Scientist: The target is a pentatricopeptide repeat-containing protein from Zostera marina: MPKDNVVSWNVIISGYVSNGVYFKAIDIFWRMRDSGVQPDIISFASILSACSQFTVLEQGREIHSYISNHKLESSEVIMGALLDMYAKCGAVEEARHVFYRLQVRDIVSWTSMIMAYRVQVCNLWSSRTNAREYLHYLGVSA

The starting nanobody, numbered sequentially, is: DVQLVESGGGLVQPGGSLRLSCAASESSISPYAIAWYRQGPGEQRELVAVINSQGRAIYADSVKGRFTISRDNAKNMVYLLMSNLRPEDTAVYYCNRLNRSPWGQGTQVTVSS

A model of the two together, with the target as the first chain:
């Protein structure tokens, strides 16, 4: 069990993410925090990837709140990971907010925004009761 | 904070079944992934199943094929159907938002051999 340093915790978290066991990565991340070990950029990138891959939007929002409370939103690596997480979860408004806070909006970040809209459309389309919302959304896009 | 209350535990014979319930009284659980954890005597709390907001479920290897997690957002409930129970499944079971305070009191499941 990792004890004293973020590197040991990151090896375990990254290992679970690489093996597709995303829920354990998320569980271990909070255990690291509860043990008093501060997450670093690698920790956040890994956990946001896990949230993205497991589509756990609300847990991703909690990670975002933790990032904000520790004033880490100046990191382009973390902000890029947040954008990707929101985009893959279809959270267009949060993705847009992160996108416009980036210092540099490159092809990767623009691609993420397109992904966000695509995922949102797919979610609406897979629900027959939401087809009318899709048409309304296109009509009122800001 | 989302307050979750566990119920449905009890004493059961090996090979038996139980359905645990996870209820939220004041907040909707629909936007959250909900996990079931268990803590056996002298053991650390371990994650056994998780269901995301869209209904995708993942299980620990020790319970695959025997446990089924499900959700009913209209009733604001998450369930854990436990089948083919074994003595090593004896534990206090908790539902939670992936290792986040507050924790409920849990529900005791005892599988007597």
């Amino acid at each position: 069990m990792p004890k004293d340093n973020v590197v040991s915790w990151n090896v375990i978290i990254s290992g679970y993410v690489s093996n597709g066991v995303y829920f354990k990565a998320i569980d271990i991340f909070w255990r690291m925090r509860d043990s008093g070990v501060q997450p670093d950029i690698i920790s956040f990138a890994s956990i946001l990837s896990a949230c993205s891959q497991f589509t756990v939007l609300e847990q991703g929002r909690e990670i975002h709140s933790y990032i904000s409370n520790h004033k880490l939103e100046s990191s382009e690596v973390i902000m890029g990971a947040l954008l990707d997480m929101y985009a893959k979860c279809g959270a267009v408004e949060e993705a847009r907010h992160v996108f416009y806070r980036l210092q540099v909006r490159d092809i990767v970040s623009w691609t993420s925004m397109i992904m966000a809209y695509r995922v949102q459309v797919c979610n609406l389309w897979s629900s027959r009761t939401n087809a009318r919302e899709y048409l309304h959304y296109l009509g009122v896009s800001a | 904070d989302v307050q979750l209350v566990e119920s449905g535990g009890g004493l059961v014979q090996p090979g038996g079944s139980l359905r645990l319930s996870c209820a939220a009284s004041e907040s909707s659980i629909s936007p959250y992934a909900i996990a079931w954890y268990r803590q056996g005597p002298g053991e650390q709390r371990e994650l056994v199943a998780v269901i995301n907001s869209q209904g995708r479920a993942i299980y620990a290897d020790s319970v695959k094929g025997r446990f089924t997690i499900s959700r009913d957002n209209a009733k604001n409930m998450v369930y854990l159907l436990m089948s083919n129970l074994r003595p090593e499944d004896t534990a206090v079971y908790y539902c939670n938002r992936l290792n986040r305070s507050p924790w409920g009191q849990g529900t005791q499941v005892t599988v007597s051999s």

All structures and effects on binding are model predictions, with no assay behind them.

Would the nanobody bind better or worse after A33T in CDR1 and L98Y in CDR3?

Colleague: Worse, the model predicts. Binder Ala33 originally meets target Val56 and Gln59, while binder Leu98 rests against target Ile26 and Gln59. The variant has no reliable pose, so contacts cannot explain the loss.

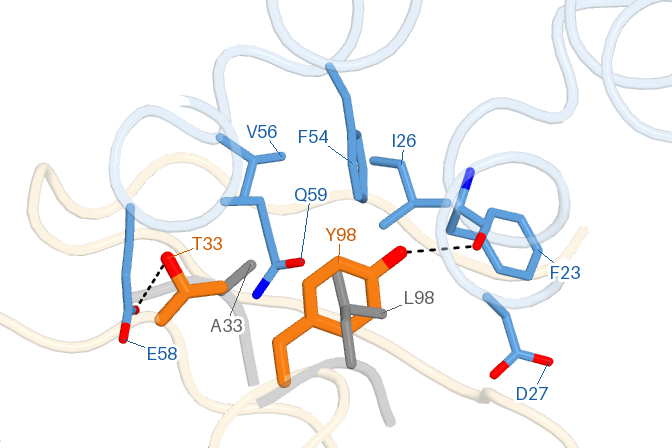
L98Y and A33T near target Ile26, Val56 and Gln59, with old side chains gray, new ones orange and target residues blue. Here and below, any dashes link polar atoms that lie close in one sampled model; only those that persist from model to model count as bonds in the text.

Scientist: Do A33T, L98N and N99W together favor or disfavor binding?

Colleague: They favor predicted binding and give a new incumbent. Binder Thr33 meets target Phe23, while binder Asn98 makes only light contact. Binder residue 99 shifts from target Trp30 to Asp27 and Arg31. Its larger ring may bury more surface, but no mutation is isolated.

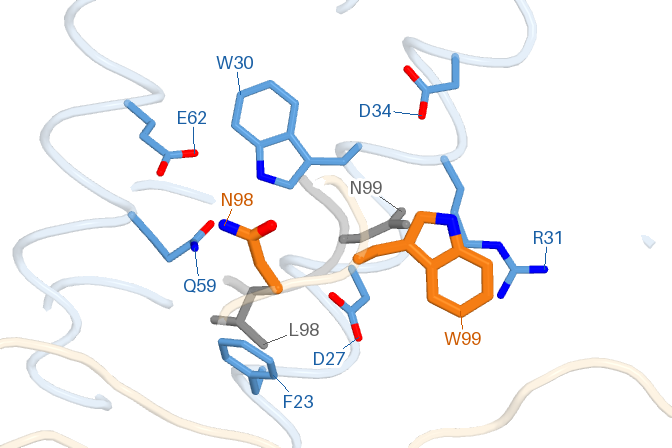
N99W and L98N near target Asp27, Trp30 and Arg31.

Scientist: Claim: T33K, with R56S and I58N in CDR2, improves predicted binding. Agree or disagree?

Colleague: Disagree; it is predicted to bind far worse and cannot be placed confidently. Binder Arg56 hydrogen-bonds to target Gln53's backbone and, like binder Ile58, covers target Phe54. Small polar replacements may leave that ring exposed.

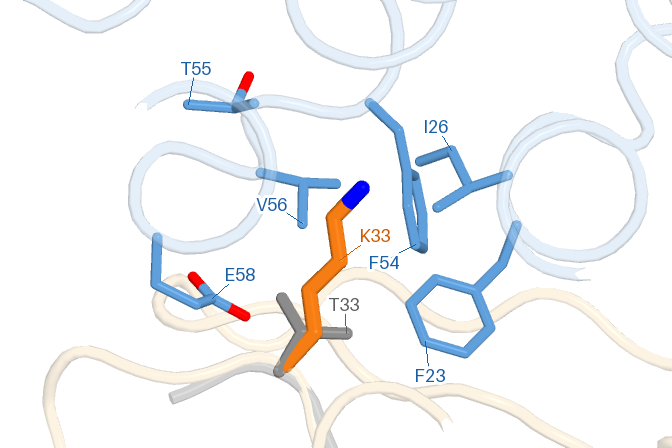
T33K, overlaid on the incumbent's pose, near target Phe23 and Glu58.

Scientist: Would binding be better or worse after T33I and I58L?

Colleague: Far worse, by prediction, with no trustworthy pose. Binder Thr33 lies against target Phe23, and binder Ile58 against target Tyr22 and Phe54. Both replacements are hydrophobic, so shape may be the problem.

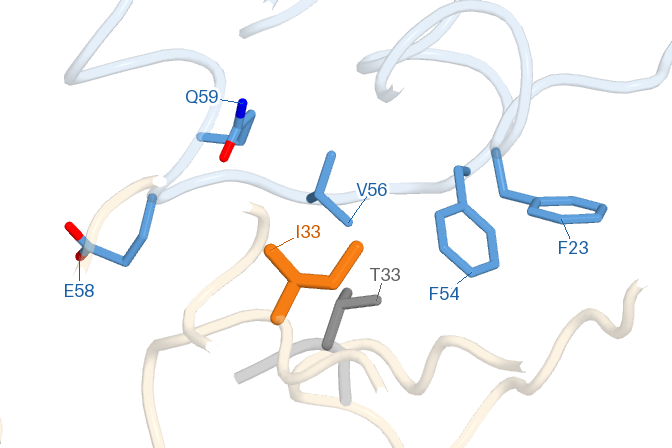
T33I near target Phe23, Val56 and Glu58.

Scientist: Comment on whether P31R in CDR1, with W99D and R100M in CDR3, favors binding.

Colleague: The combination strongly disfavors predicted binding, and its pose is uncertain. Binder Arg100 forms a salt bridge with target Glu62 that methionine cannot make, and binder Asp99 might repel target Asp27.

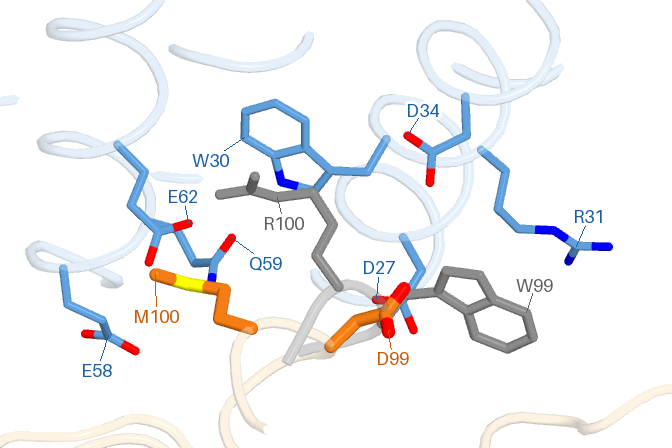
R100M and W99D, overlaid on the incumbent's pose, near target Asp27, Trp30 and Glu62.

Scientist: Claim: P31K is predicted to beat the incumbent. Agree or disagree?

Colleague: Agree, modelled binding improves, and it carries forward. Both proline and lysine only graze target Glu58, so direct contacts explain little, though longer-range charge attraction may help. Among other shifts, binder Gln54 gains a hydrogen bond to target Thr55.

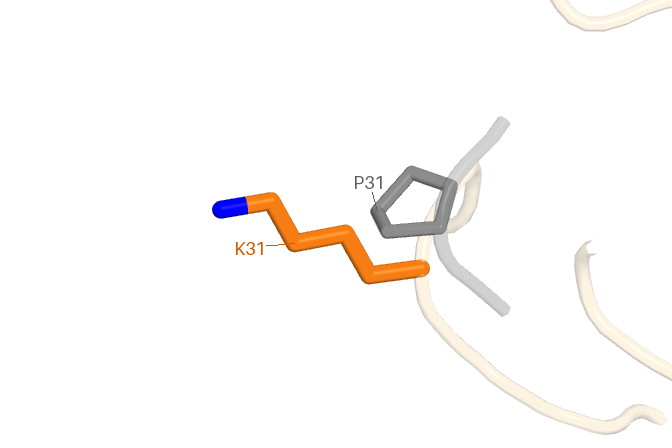
P31K, with no target residue close enough to draw.

Scientist: Better or worse after T33I, R56N and R100S?

Colleague: Far worse, the model says, and it settles on no pose. The incumbent's Arg56 covers target Phe54, and binder Arg100 pairs with target Glu58 and Glu62. Losing those long, charged side chains probably contributes.

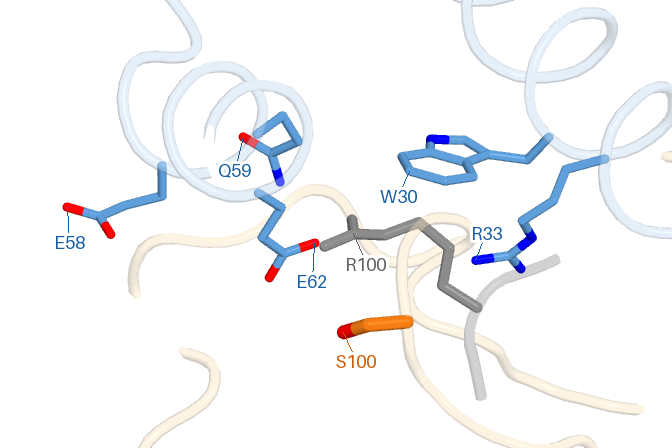
R100S near target Trp30, Glu58 and Glu62.

Scientist: Does R100M alone favor or disfavor binding?

Colleague: It strongly disfavors predicted binding. Methionine still lies against target Trp30 and Gln59, but loses the salt bridges to target Glu58 and Glu62. Positive charge appears to matter here, despite the like charge of target Arg33 nearby.

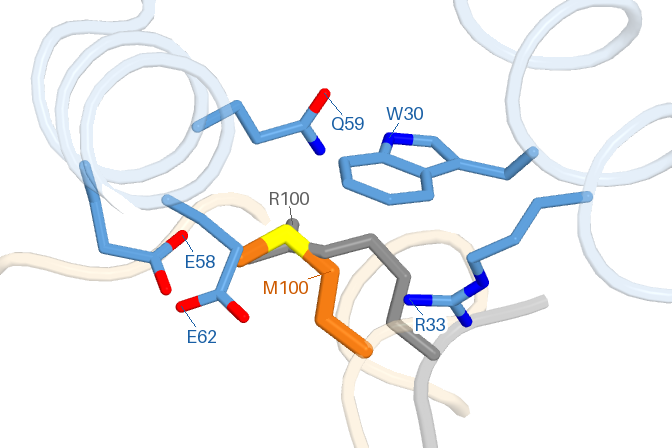
R100M near target Trp30, Arg33, Glu58 and Glu62.

Scientist: Claim: I58G makes a better predicted binder. Agree or disagree?

Colleague: Agree, computed binding improves, making it the incumbent. Glycine gives up most contact with target Phe23 and Phe54, which doesn't explain a gain. It may let the nanobody resettle, since binder Arg45 gains a backbone hydrogen bond to target Arg31.

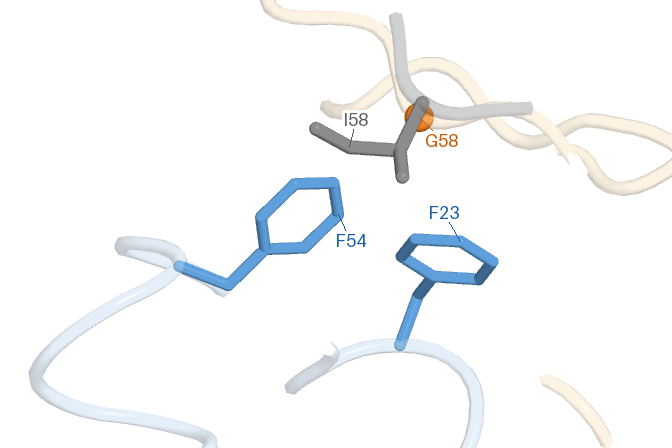
I58G near target Phe23 and Phe54.

Scientist: Would it bind better or worse after N98S?

Colleague: Far worse, by prediction. Binder Asn98 hydrogen-bonds to target Glu62 and, through its backbone, to target Gln59. Serine only brushes the latter and may be too short to maintain that network.

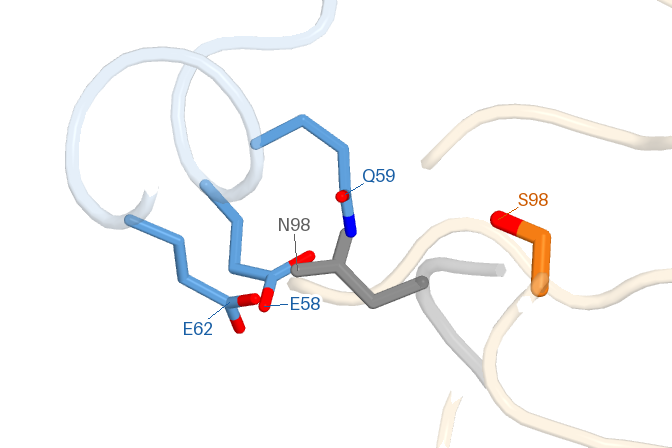
N98S near target Gln59 and Glu62.

Scientist: Comment on whether W99Y favors or disfavors binding.

Colleague: It disfavors modelled binding. Binder Trp99 now nestles among target Phe23, Ile26, Asp27, Trp30, Phe54, Val56 and Gln59. Tyrosine keeps a hydrogen bond to target Phe23's backbone, but fits closely only against target Ile26, Asp27 and Trp30. The smaller ring probably underfills this largely hydrophobic patch.

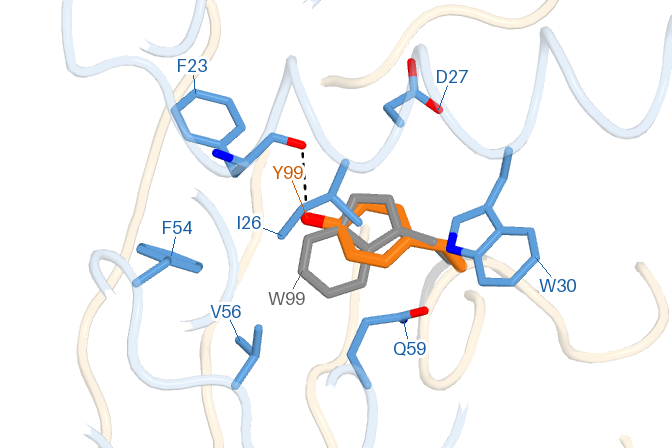
W99Y among target Phe23, Ile26, Trp30 and Phe54.

Scientist: Claim: T33A, N98F and W99N together improve predicted binding. Agree or disagree?

Colleague: Disagree; the prediction is about equal, so the incumbent stays. Binder residue 33 skims target Val56 either way. Binder Asn99 loses tryptophan's broad contact, while binder Phe98 takes up target Phe23, Ile26 and Gln59. One ring may compensate for the other.

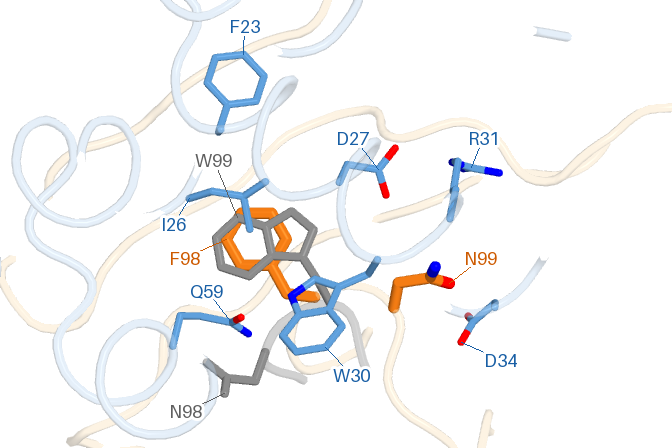
W99N and N98F near target Phe23, Ile26 and Trp30.

Scientist: Better or worse after G58S, W99F and R100S?

Colleague: Worse, the model predicts. Binder Ser58 regains contact with target Phe23 and Phe54, but binder Phe99 covers less than tryptophan, and binder Ser100 loses the salt bridge to target Glu62. Those losses plausibly outweigh the gain.

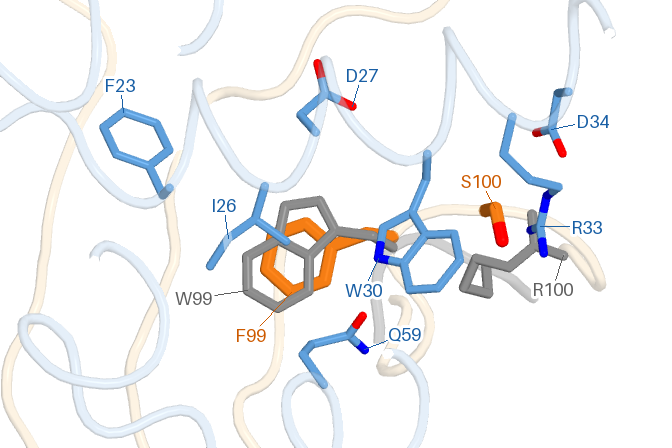
W99F and R100S near target Ile26, Trp30 and Arg33.

Scientist: Do G58K and N98M favor or disfavor binding?

Colleague: They favor predicted binding, and both carry forward. Binder Lys58 lies against target Phe23 and Phe54, presumably using its hydrocarbon stem. Binder Met98 trades hydrogen bonds for packing against target Ile26 and Asp27. Meanwhile, binder Trp99 leaves target Phe23 and hydrogen-bonds to target Asp34. Neither mutation can take sole credit.

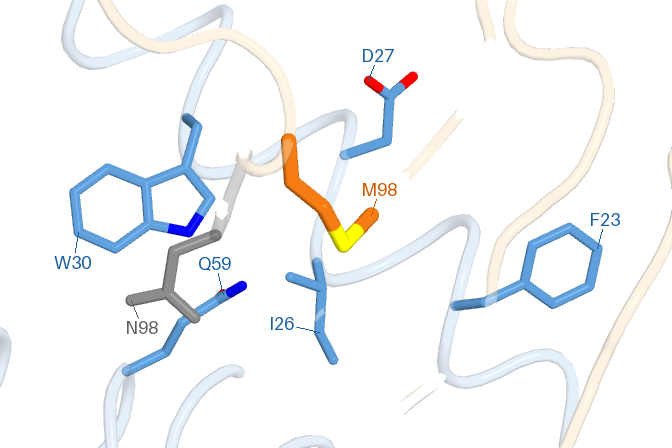
N98M, with the old binder overlaid on the new pose, near target Ile26 and Asp27.

Scientist: Would binding be better or worse after Y32S in CDR1?

Colleague: Worse, by prediction. Binder Tyr32 leans on target Glu58, whereas serine hydrogen-bonds to it. That bond, competing with water, probably cannot replace the ring's contact.

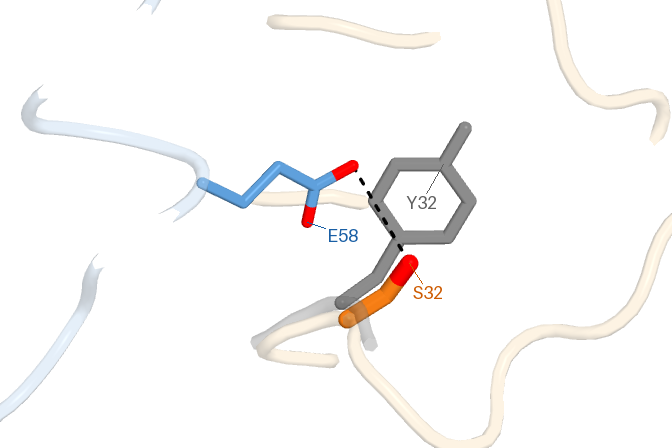
Y32S beside target Glu58.

Scientist: Which design is best overall?

Colleague: The one carrying P31K, A33T, I58K, L98M and N99W, which has a confidently modelled interface and is predicted to bind far better than the start: DVQLVESGGGLVQPGGSLRLSCAASESSISKYTIAWYRQGPGEQRELVAVINSQGRAKYADSVKGRFTISRDNAKNMVYLLMSNLRPEDTAVYYCNRMWRSPWGQGTQVTVSS

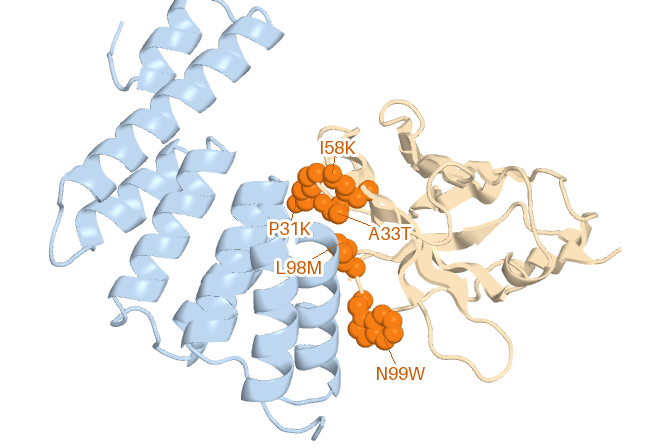
The final complex, with the target pale blue, the binder pale orange and side chains differing from the start as orange spheres.

Scientist: What does this target want from a binder?

Colleague: The predictions favor covering its hydrophobic patch while pairing with nearby acids. In CDR3, that means arginine at 100 for target Glu58 and Glu62, tryptophan at 99 against target Trp30, and methionine at 98 against target Ile26, a choice favored together with binder Lys58.

Binder Leu47, Val50, Arg56 and Lys58 together cover target Phe23 and Phe54, although position 58 also accepts glycine. Binder Tyr37 and Asn52 supply hydrogen bonds but are never varied. In CDR1, the predictions prefer lysine to proline at 31, and tyrosine to serine at 32.

They disfavor removing the binder's charge at 100, serine at 98, and shrinking 99 without compensating bulk. Isoleucine or lysine at 33 also looks risky, though each appears only alongside other mutations.